User: The target is a small RNA 2'-O-methyltransferase from Alphaproteobacteria: MSTELHLARLDQLVADILALGARSVLDMGCGDGVLILELLKYPVIEKLAGMDVGEEAIRRLRQTLSALPQKDRDRVTLAKGSMLDADQRWQGFDLAVMLETIEHLDPADLSRLERRLFHDFAPRWIIITTPNSEFNDLLGVPPHRFRHPDHRFEWDRARFAAWARGVAKRHGYAVDLKPLGGAHPLLGGPSQMALFARISPLDQE

The starting design is a 72-residue minibinder: MTFKEMMQIIRDSKGKLSEKEFYKYLEEFNNDYMKKLKKKLNLSPKEMKKLYPKLYKFFENMFRIMMLYARR

In silico complex, binder last:
Amino acid sequence: MSTELHLARLDQLVADILALGARSVLDMGCGDGVLILELLKYPVIEKLAGMDVGEEAIRRLRQTLSALPQKDRDRVTLAKGSMLDADQRWQGFDLAVMLETIEHLDPADLSRLERRLFHDFAPRWIIITTPNSEFNDLLGVPPHRFRHPDHRFEWDRARFAAWARGVAKRHGYAVDLKPLGGAHPLLGGPSQMALFARISPLDQE
Amino acid sequence: MTFKEMMQIIRDSKGKLSEKEFYKYLEEFNNDYMKKLKKKLNLSPKEMKKLYPKLYKFFENMFRIMMLYARR
């Protein structure tokens, strides 16, 4: 079930990234590197980085990259690590993405994530995607359960929008919200996306 | 028919349902979904008529995309 939805979501996301004109991309919670490997197909993406707490996922991704031409390997930096930790390596990227990851964090860690991503790293663009809890009933998820057992929370659209708009305002970003994976006339999509764009001081006027 | 059941049909076919089979299942799914939605939201017949084509289009598109990816 989820494989087809994940692939459809990936293709839309890649198109969105290319349309932004980002030349460097940080994948926060990169897992096995599905996004990184897809973006490598596009030479306009000159620099890629991924971090994940999962040592085995990072190991597998390093092995996959070792089979590619050196020019492609040279574009990718991987680290085992937490997105909650300060790390100067993650500064200076055009775009940071966090795909279907925030819902795995304890809610108590959201303010720390906010400081790292929006204050410390502060990329020109940020994409965050997360499940839309309003879609769960259609998918057959019981009302007292999350879509996956590893989720610590799942937000409806109003809750995600409130969080995203608050974060954007606090850190000088504009934010745009849209469904991801289609747009049901009443429910939105199975996932939801926030696209943040850092506001230039000249444009704030 | 539920969303999970429709997806299982698509998966079992490896994304290779005929046009006739696909639209047969899509109609069955959408009719069942509309009944459930009417009851849950207490929708009037007028509201149902307005929503039906929008929901049909949404699910047709979604399941066609799922068919494409199931072929991979």

Where does it sit?

Expert: Its three helices cover a site with three parts: a target helix carrying Glu4, Leu5 and Asp11, a mostly hydrophobic patch around Phe135 and Leu138, and a loop containing His184, Pro185 and Leu186. All structures and effects on binding here are computed predictions, not measurements.

User: In helix 1, binder Met7 rests against target Glu4. What does M7Q do?

Expert: Predicted binding is essentially unchanged, so the starting design remains the running best. Gln7 finds no lasting partner, while binder Met62 picks up target Leu5. The methionine's contact with Glu4 seems dispensable here.

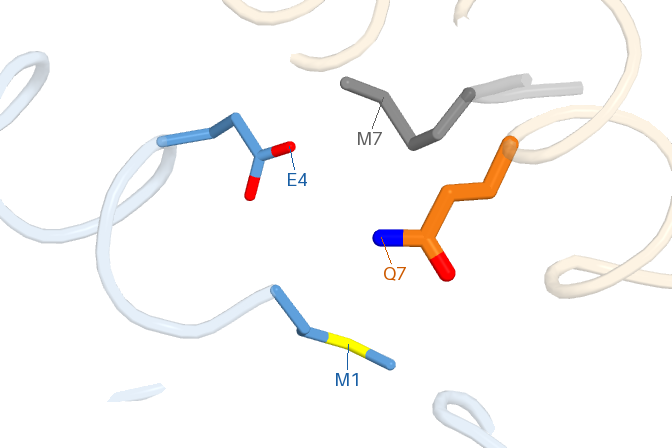
M7Q beside target Met1 and Glu4, with the old side chain gray, the new one orange and target residues blue. Throughout, dashed lines are the polar contacts of just the one model drawn; a bond that most other predictions lack is treated as absent in the text.

User: In helix 3, binder Leu51 touches target Leu186, and binder Phe59 lies against target Leu138 and His184. What about L51I with F59H?

Expert: This design is predicted to bind much more weakly. It has no reliable placement on the target, so its contacts cannot be read. A polar histidine may suit Leu138 poorly, though the reshaped side chain at binder position 51 could also matter.

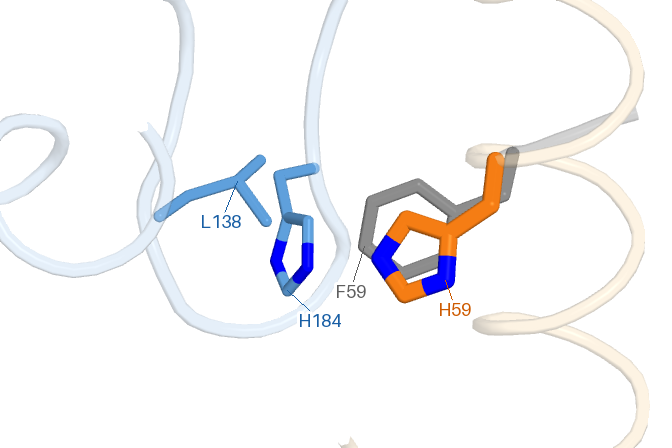
F59H with target Leu138 and His184.

User: Binder Lys4 touches target Gly140, while binder Arg11 and Lys40 form salt bridges with target Glu4 and Asp137, respectively. How do K4F, R11W and K40N fare together?

Expert: Predicted binding is greatly reduced, and the binder's position becomes uncertain. Removing positive charges that face acidic residues is a plausible cause, but no single substitution can be blamed.

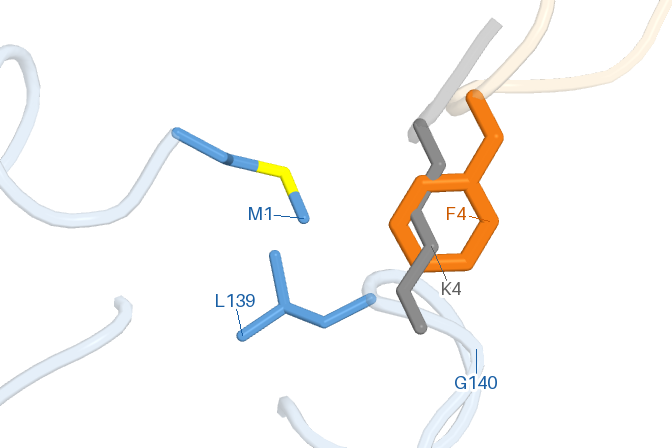
K4F near target Met1, Leu139 and Gly140.

User: Binder Phe58, in helix 3, nestles between target Phe135 and the loop from Gly182 to Pro185. What happens with F58V?

Expert: The substitution is computed to be highly unfavorable, leaving no trustworthy arrangement of the complex. Valine is hydrophobic too, but probably too short to span the two surfaces as the ring does.

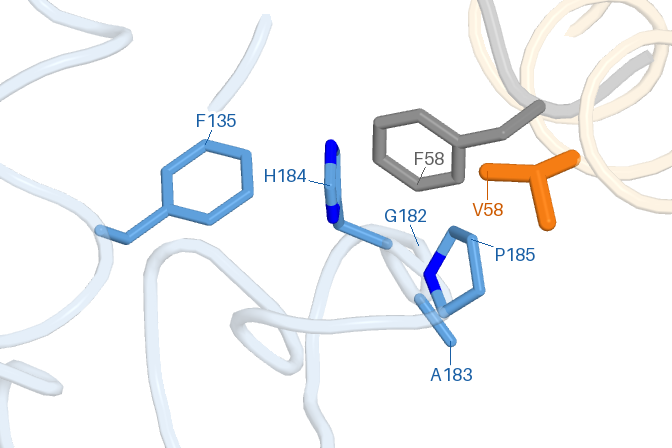
F58V among target Phe135 and Gly182 through Pro185.

User: Farther along helix 3, binder Met66 leans on target Glu4 and Leu5. And M66A?

Expert: The modelled interaction gets stronger, and this design becomes the running best. Ala66 only grazes those residues, but binder Met7 and Met62 now reach target Leu5, while binder Lys4 leaves target Gly140. A smaller side chain may let its neighbors settle around the target helix.

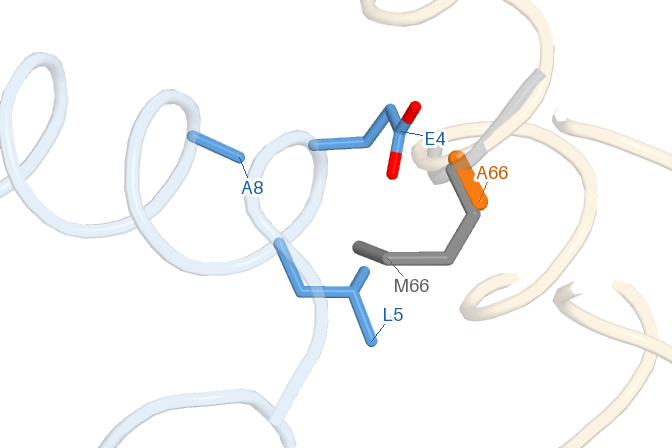
M66A facing target Glu4, Leu5 and Ala8.

User: Binder Tyr33, in helix 2, touches target Leu138 and hydrogen-bonds to His184. Binder Met62 meets target Leu5, and binder Tyr69 lies along target Glu4, Leu7, Ala8 and Asp11, hydrogen-bonding to the aspartate. What do Y33E, M62F and Y69L give?

Expert: Together they are predicted to be very harmful. Phe62 still meets Leu5, but Glu33 hardly reaches Leu138, and Leu69 retains only Glu4. Binder Arg11 also loses its salt bridge. The likely cost is giving up both tyrosines, each of which combines a broad ring with a hydrogen bond.

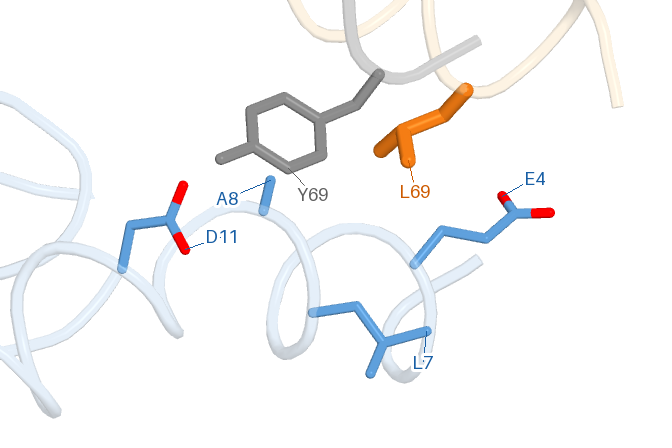
Y69L alongside target Glu4, Leu7, Ala8 and Asp11.

User: Binder Ile65 brushes target Leu5 and Ala8. What if I65V accompanies Y69I, replacing the tyrosine bonded to target Asp11?

Expert: Predicted binding is reduced. Val65 settles against Ala8, and Ile69 touches target Glu4 and Leu7, but the hydrogen bond to Asp11 disappears, as does binder Arg72's salt bridge to it. Hydrophobic contact alone apparently cannot replace those polar links.

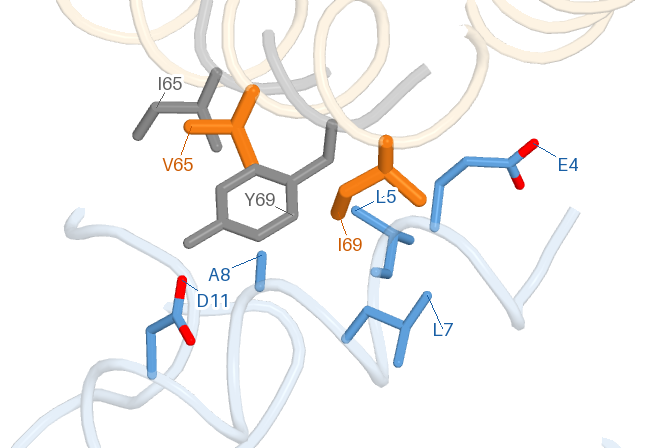
Y69I and I65V with target Glu4, Leu5, Leu7, Ala8 and Asp11.

User: Binder Met7 and Met62 both contact target Leu5, and binder Ala66 skims target Glu4 and Leu5. How about M7Q, M62Q and A66G?

Expert: The modelled interaction gets far weaker. Gln62 hydrogen-bonds to the backbone of target Gly181, but Gln7 has no stable contact, Gly66 only grazes Glu4, and binder Tyr69 trades its bond to target Asp11 for one to the backbone of target Leu7. Glycine may loosen helix 3 just as Leu5 loses hydrophobic cover.

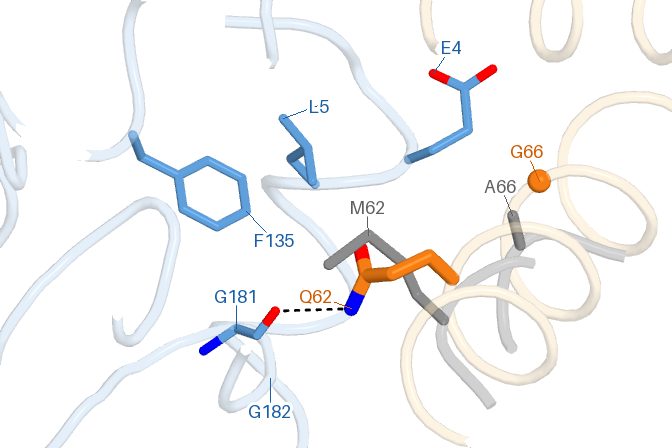
M62Q and A66G near target Glu4, Leu5, Phe135, Gly181 and Gly182.

User: With those methionines still on target Leu5, and binder Phe58 between target Phe135 and the loop, what follows from M7E, F58Y and M62Q?

Expert: This design is predicted to bind more tightly, and all three substitutions join M66A in the running best. Tyr58 keeps the ring's contacts and adds a hydrogen bond to the backbone of target Gly181. Glu7 hydrogen-bonds to target Ser2, Gln62 makes only glancing contacts, and binder Phe3 and Ile65 move against Leu5. The new hydrogen bonds may explain the gain, though their contributions cannot be separated.

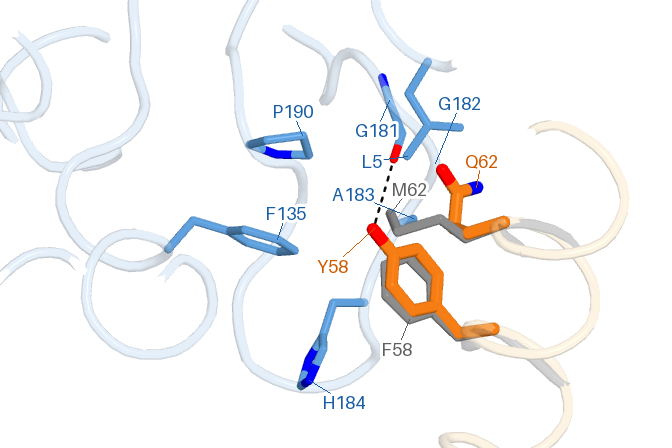
F58Y and M62Q with target Leu5, Phe135 and Gly181 through His184.

User: In helix 2, binder Tyr33 links target Leu138 and His184, whereas binder Lys36 has no regular partner. What do Y33E and K36E do?

Expert: They are computed to be strongly unfavorable, and no dependable binding position emerges. Besides removing the ring, they add negative charge near target Asp137, which may repel the helix.

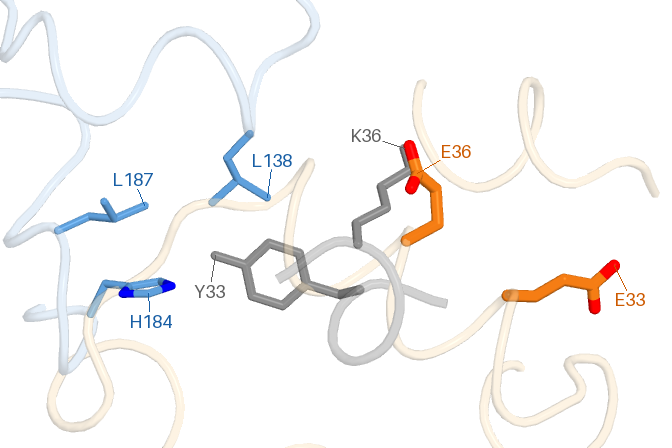
Y33E and K36E, overlaid on the earlier design's pose, with target Leu138, His184 and Leu187.

User: Binder Phe29 just reaches target Leu138, while binder Tyr33 and Phe59 each engage target Leu138 and His184. What about F29N, Y33F and F59W?

Expert: Predicted binding is sharply reduced, with the complex too uncertain to describe. Possible causes are the missing hydroxyl at binder position 33, crowding at 59, and poorer internal packing with a polar residue at 29.

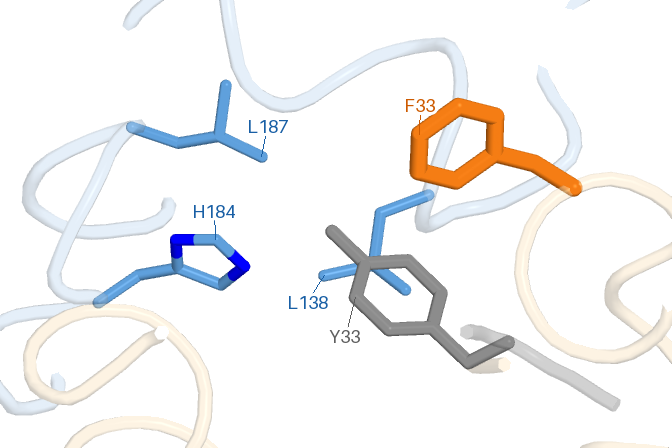
Y33F, superimposed on the earlier design's pose, with target Leu138, His184 and Leu187.

User: Binder Glu7 bonds to target Ser2, binder Phe29 grazes target Leu138, and binder Tyr58 bonds to target Gly181. How do E7K, F29L and Y58F turn out?

Expert: The design is predicted to bind far more weakly. Lys7 forms a salt bridge with target Glu4 instead of engaging Ser2, and Leu29 makes no lasting contact. Phe58 loses the Gly181 bond, although binder Gln62 takes it up. Binder Lys40 and Phe59 also let go of target Asp137 and His184, respectively, suggesting a cost spread across the interface.

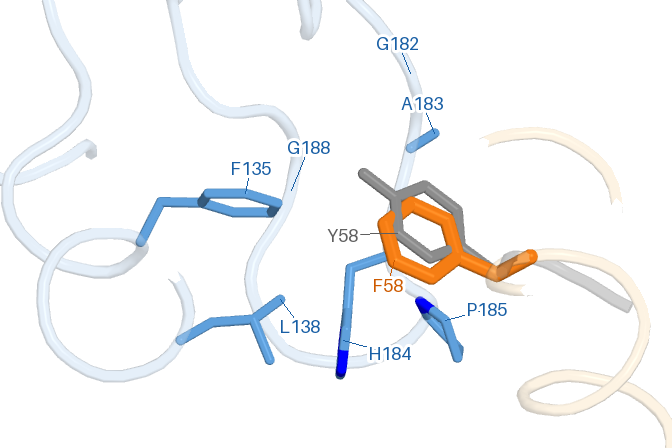
Y58F among target Phe135, Leu138 and Gly182 through Pro185.

User: In helix 1, binder Glu7 holds target Ser2, and binder Arg11 pairs with target Glu4. What happens with E7M and R11H?

Expert: Predicted binding is improved, making this the running best. The restored Met7 lies against target Ser2 and Leu5, while binder Phe3 leaves Leu5. His11 both touches and hydrogen-bonds to Glu4. Close fit may matter more than charge here, though either substitution could be responsible.

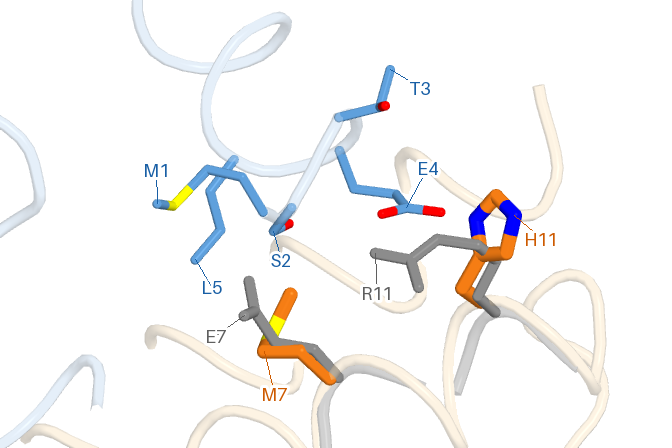
E7M and R11H beside target Met1 through Leu5.

User: In helix 3, binder Leu55 sits against target His184 and Pro185, and binder Ala70 against target Glu4. And L55N with A70H?

Expert: The pair is predicted to be very harmful. Asn55 hydrogen-bonds to His184 and His70 to Glu4, but binder His11 loses its own bond to Glu4, and binder Met7 leaves target Ser2 and Leu5. The new bonds probably fail to repay the lost hydrophobic contacts, including that with Pro185.

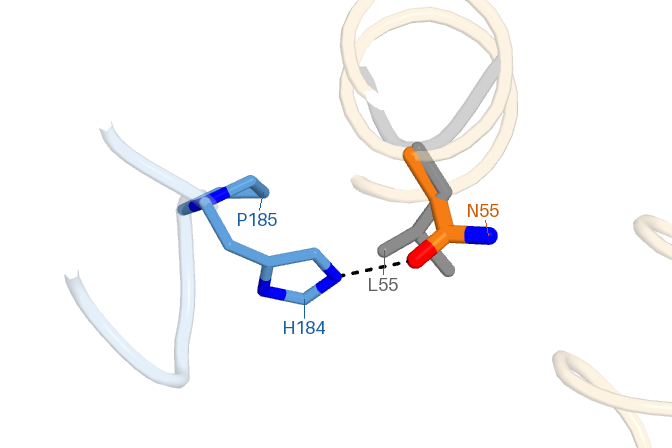
L55N with target His184 and Pro185.

User: What does Y33D do alone, given binder Tyr33's contacts with target Leu138 and His184?

Expert: The modelled interaction gets much weaker. Asp33 has no consistent partner, the binder shifts, and its helix 1 loses some contact with target Ser2 and Glu4. This isolates position 33, where a short acid seems unable to bridge the hydrophobic patch and the loop.

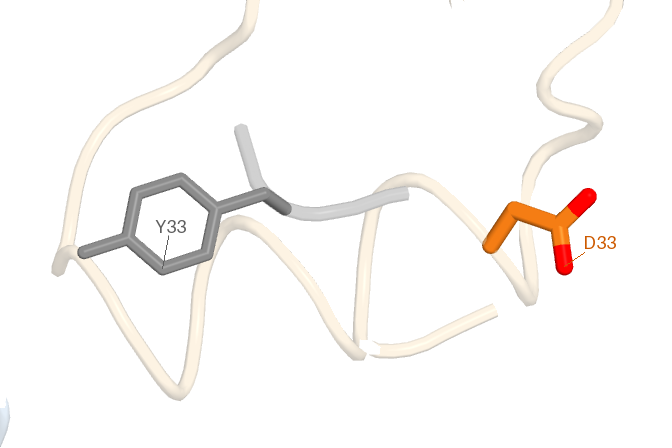
Y33D, with the old binder overlaid on the new pose and no target residue near enough to draw.

User: Binder His11 bonds to target Glu4, and binder Phe59 touches target Leu138 and His184. What about H11R and F59W?

Expert: That combination is computed to be highly unfavorable. Arg11 regains its salt bridge, but Trp59 keeps only Leu138, and binder Tyr58 loses both target Phe135 and its bond to Gly181. Since earlier running bests accommodate arginine, the likelier cause is the bulky tryptophan disturbing its neighbor.

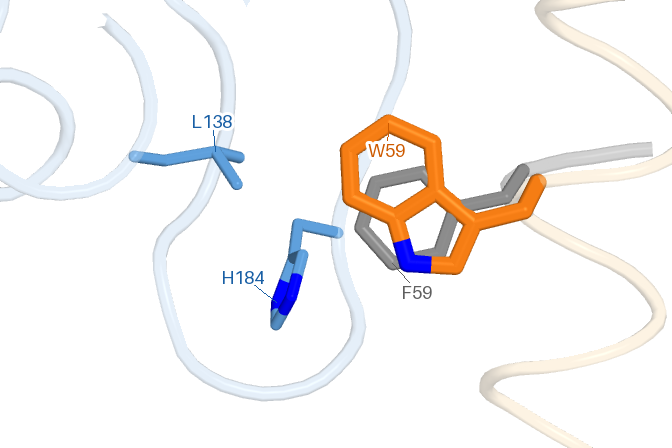
F59W next to target Leu138 and His184.

User: Binder Tyr58 spans target Phe135 and the loop, while binder Gln62 skims target Leu5, Gly181 and Gly182. How do Y58W and Q62N fare?

Expert: Predicted binding is greatly reduced. Trp58 keeps Phe135 and bonds to the backbone of target Ala183, but loses Gly181 and Gly182. Asn62 meets Leu5 as binder Ile65 leaves it. The larger ring may fit poorly beside the glycines, though Q62N could share the blame.

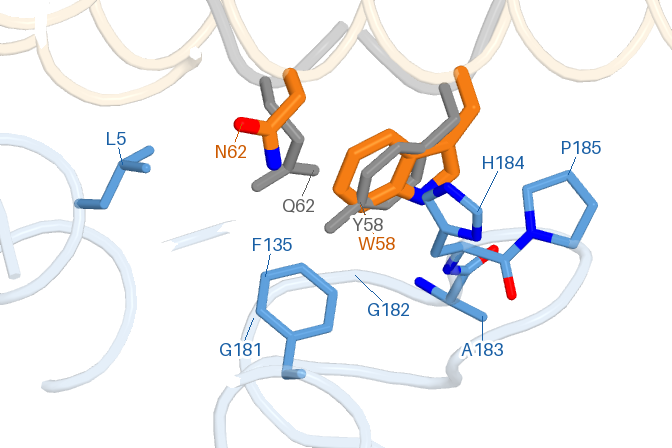
Y58W and Q62N with target Leu5, Phe135 and Gly181 through Pro185.

User: And Y58N alone, replacing that same ring between target Phe135 and the loop?

Expert: It is predicted to bind much more weakly, with no reliable placement. Asparagine can form hydrogen bonds but, like valine, presumably lacks the reach and flat surface this position needs.

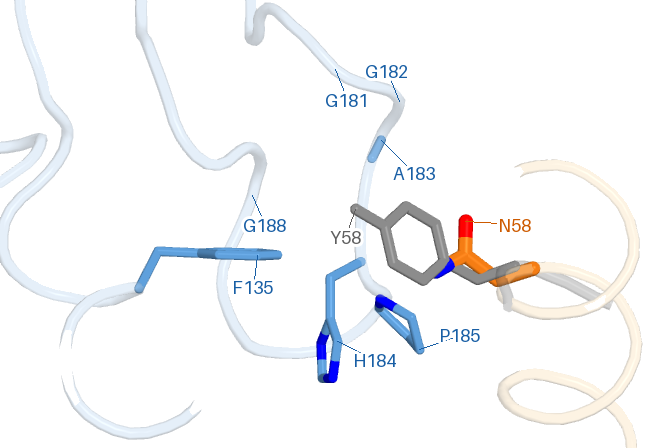
Y58N, overlaid on the earlier design's pose, with target Phe135 and Gly181 through Pro185.

User: Which design is best overall?

Expert: The one produced by E7M and R11H: MTFKEMMQIIHDSKGKLSEKEFYKYLEEFNNDYMKKLKKKLNLSPKEMKKLYPKLYKYFENQFRIAMLYARR

It differs from the start by R11H, F58Y, M62Q and M66A. It is predicted to bind far more tightly than the starting design, and its interface is modelled with confidence.

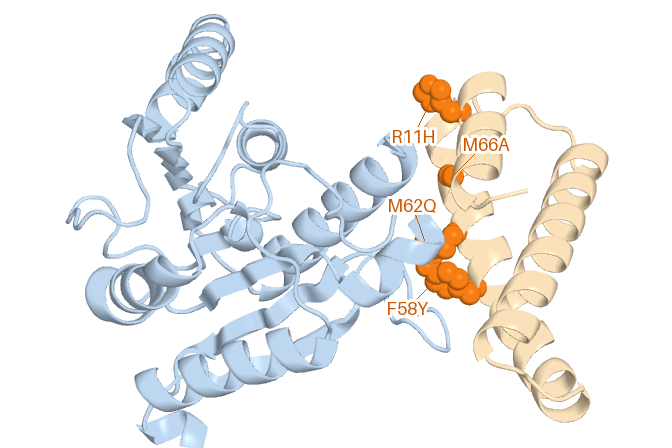
The final complex, with the target pale blue, the binder pale orange and side chains that differ from the start as orange spheres.

User: What does this target want from a binder?

Expert: The predictions favor aromatic side chains of the appropriate size across the site. The clearest cases are binder position 58, where tyrosine spans target Phe135 and the loop while bonding to Gly181, and binder Tyr33, which links target Leu138 and His184. Combined substitutions also support binder Phe59 against that same pair, binder Leu55 against target Pro185, and binder Tyr69 bonded to target Asp11.

Near target Glu4 and Leu5, they favor a small alanine at binder position 66, with Met7 and His11 as a pair. At the edges, the best design has binder Lys36 and Lys40 paired with target Asp137, and binder Arg72 with target Asp11.

They argue against short side chains at binder position 58 and acids at 33. Less directly, they disfavor tryptophan at 58 or 59, aliphatic replacements at 69, glycine at 66, and trading the hydrophobic contact at 55 for a hydrogen bond.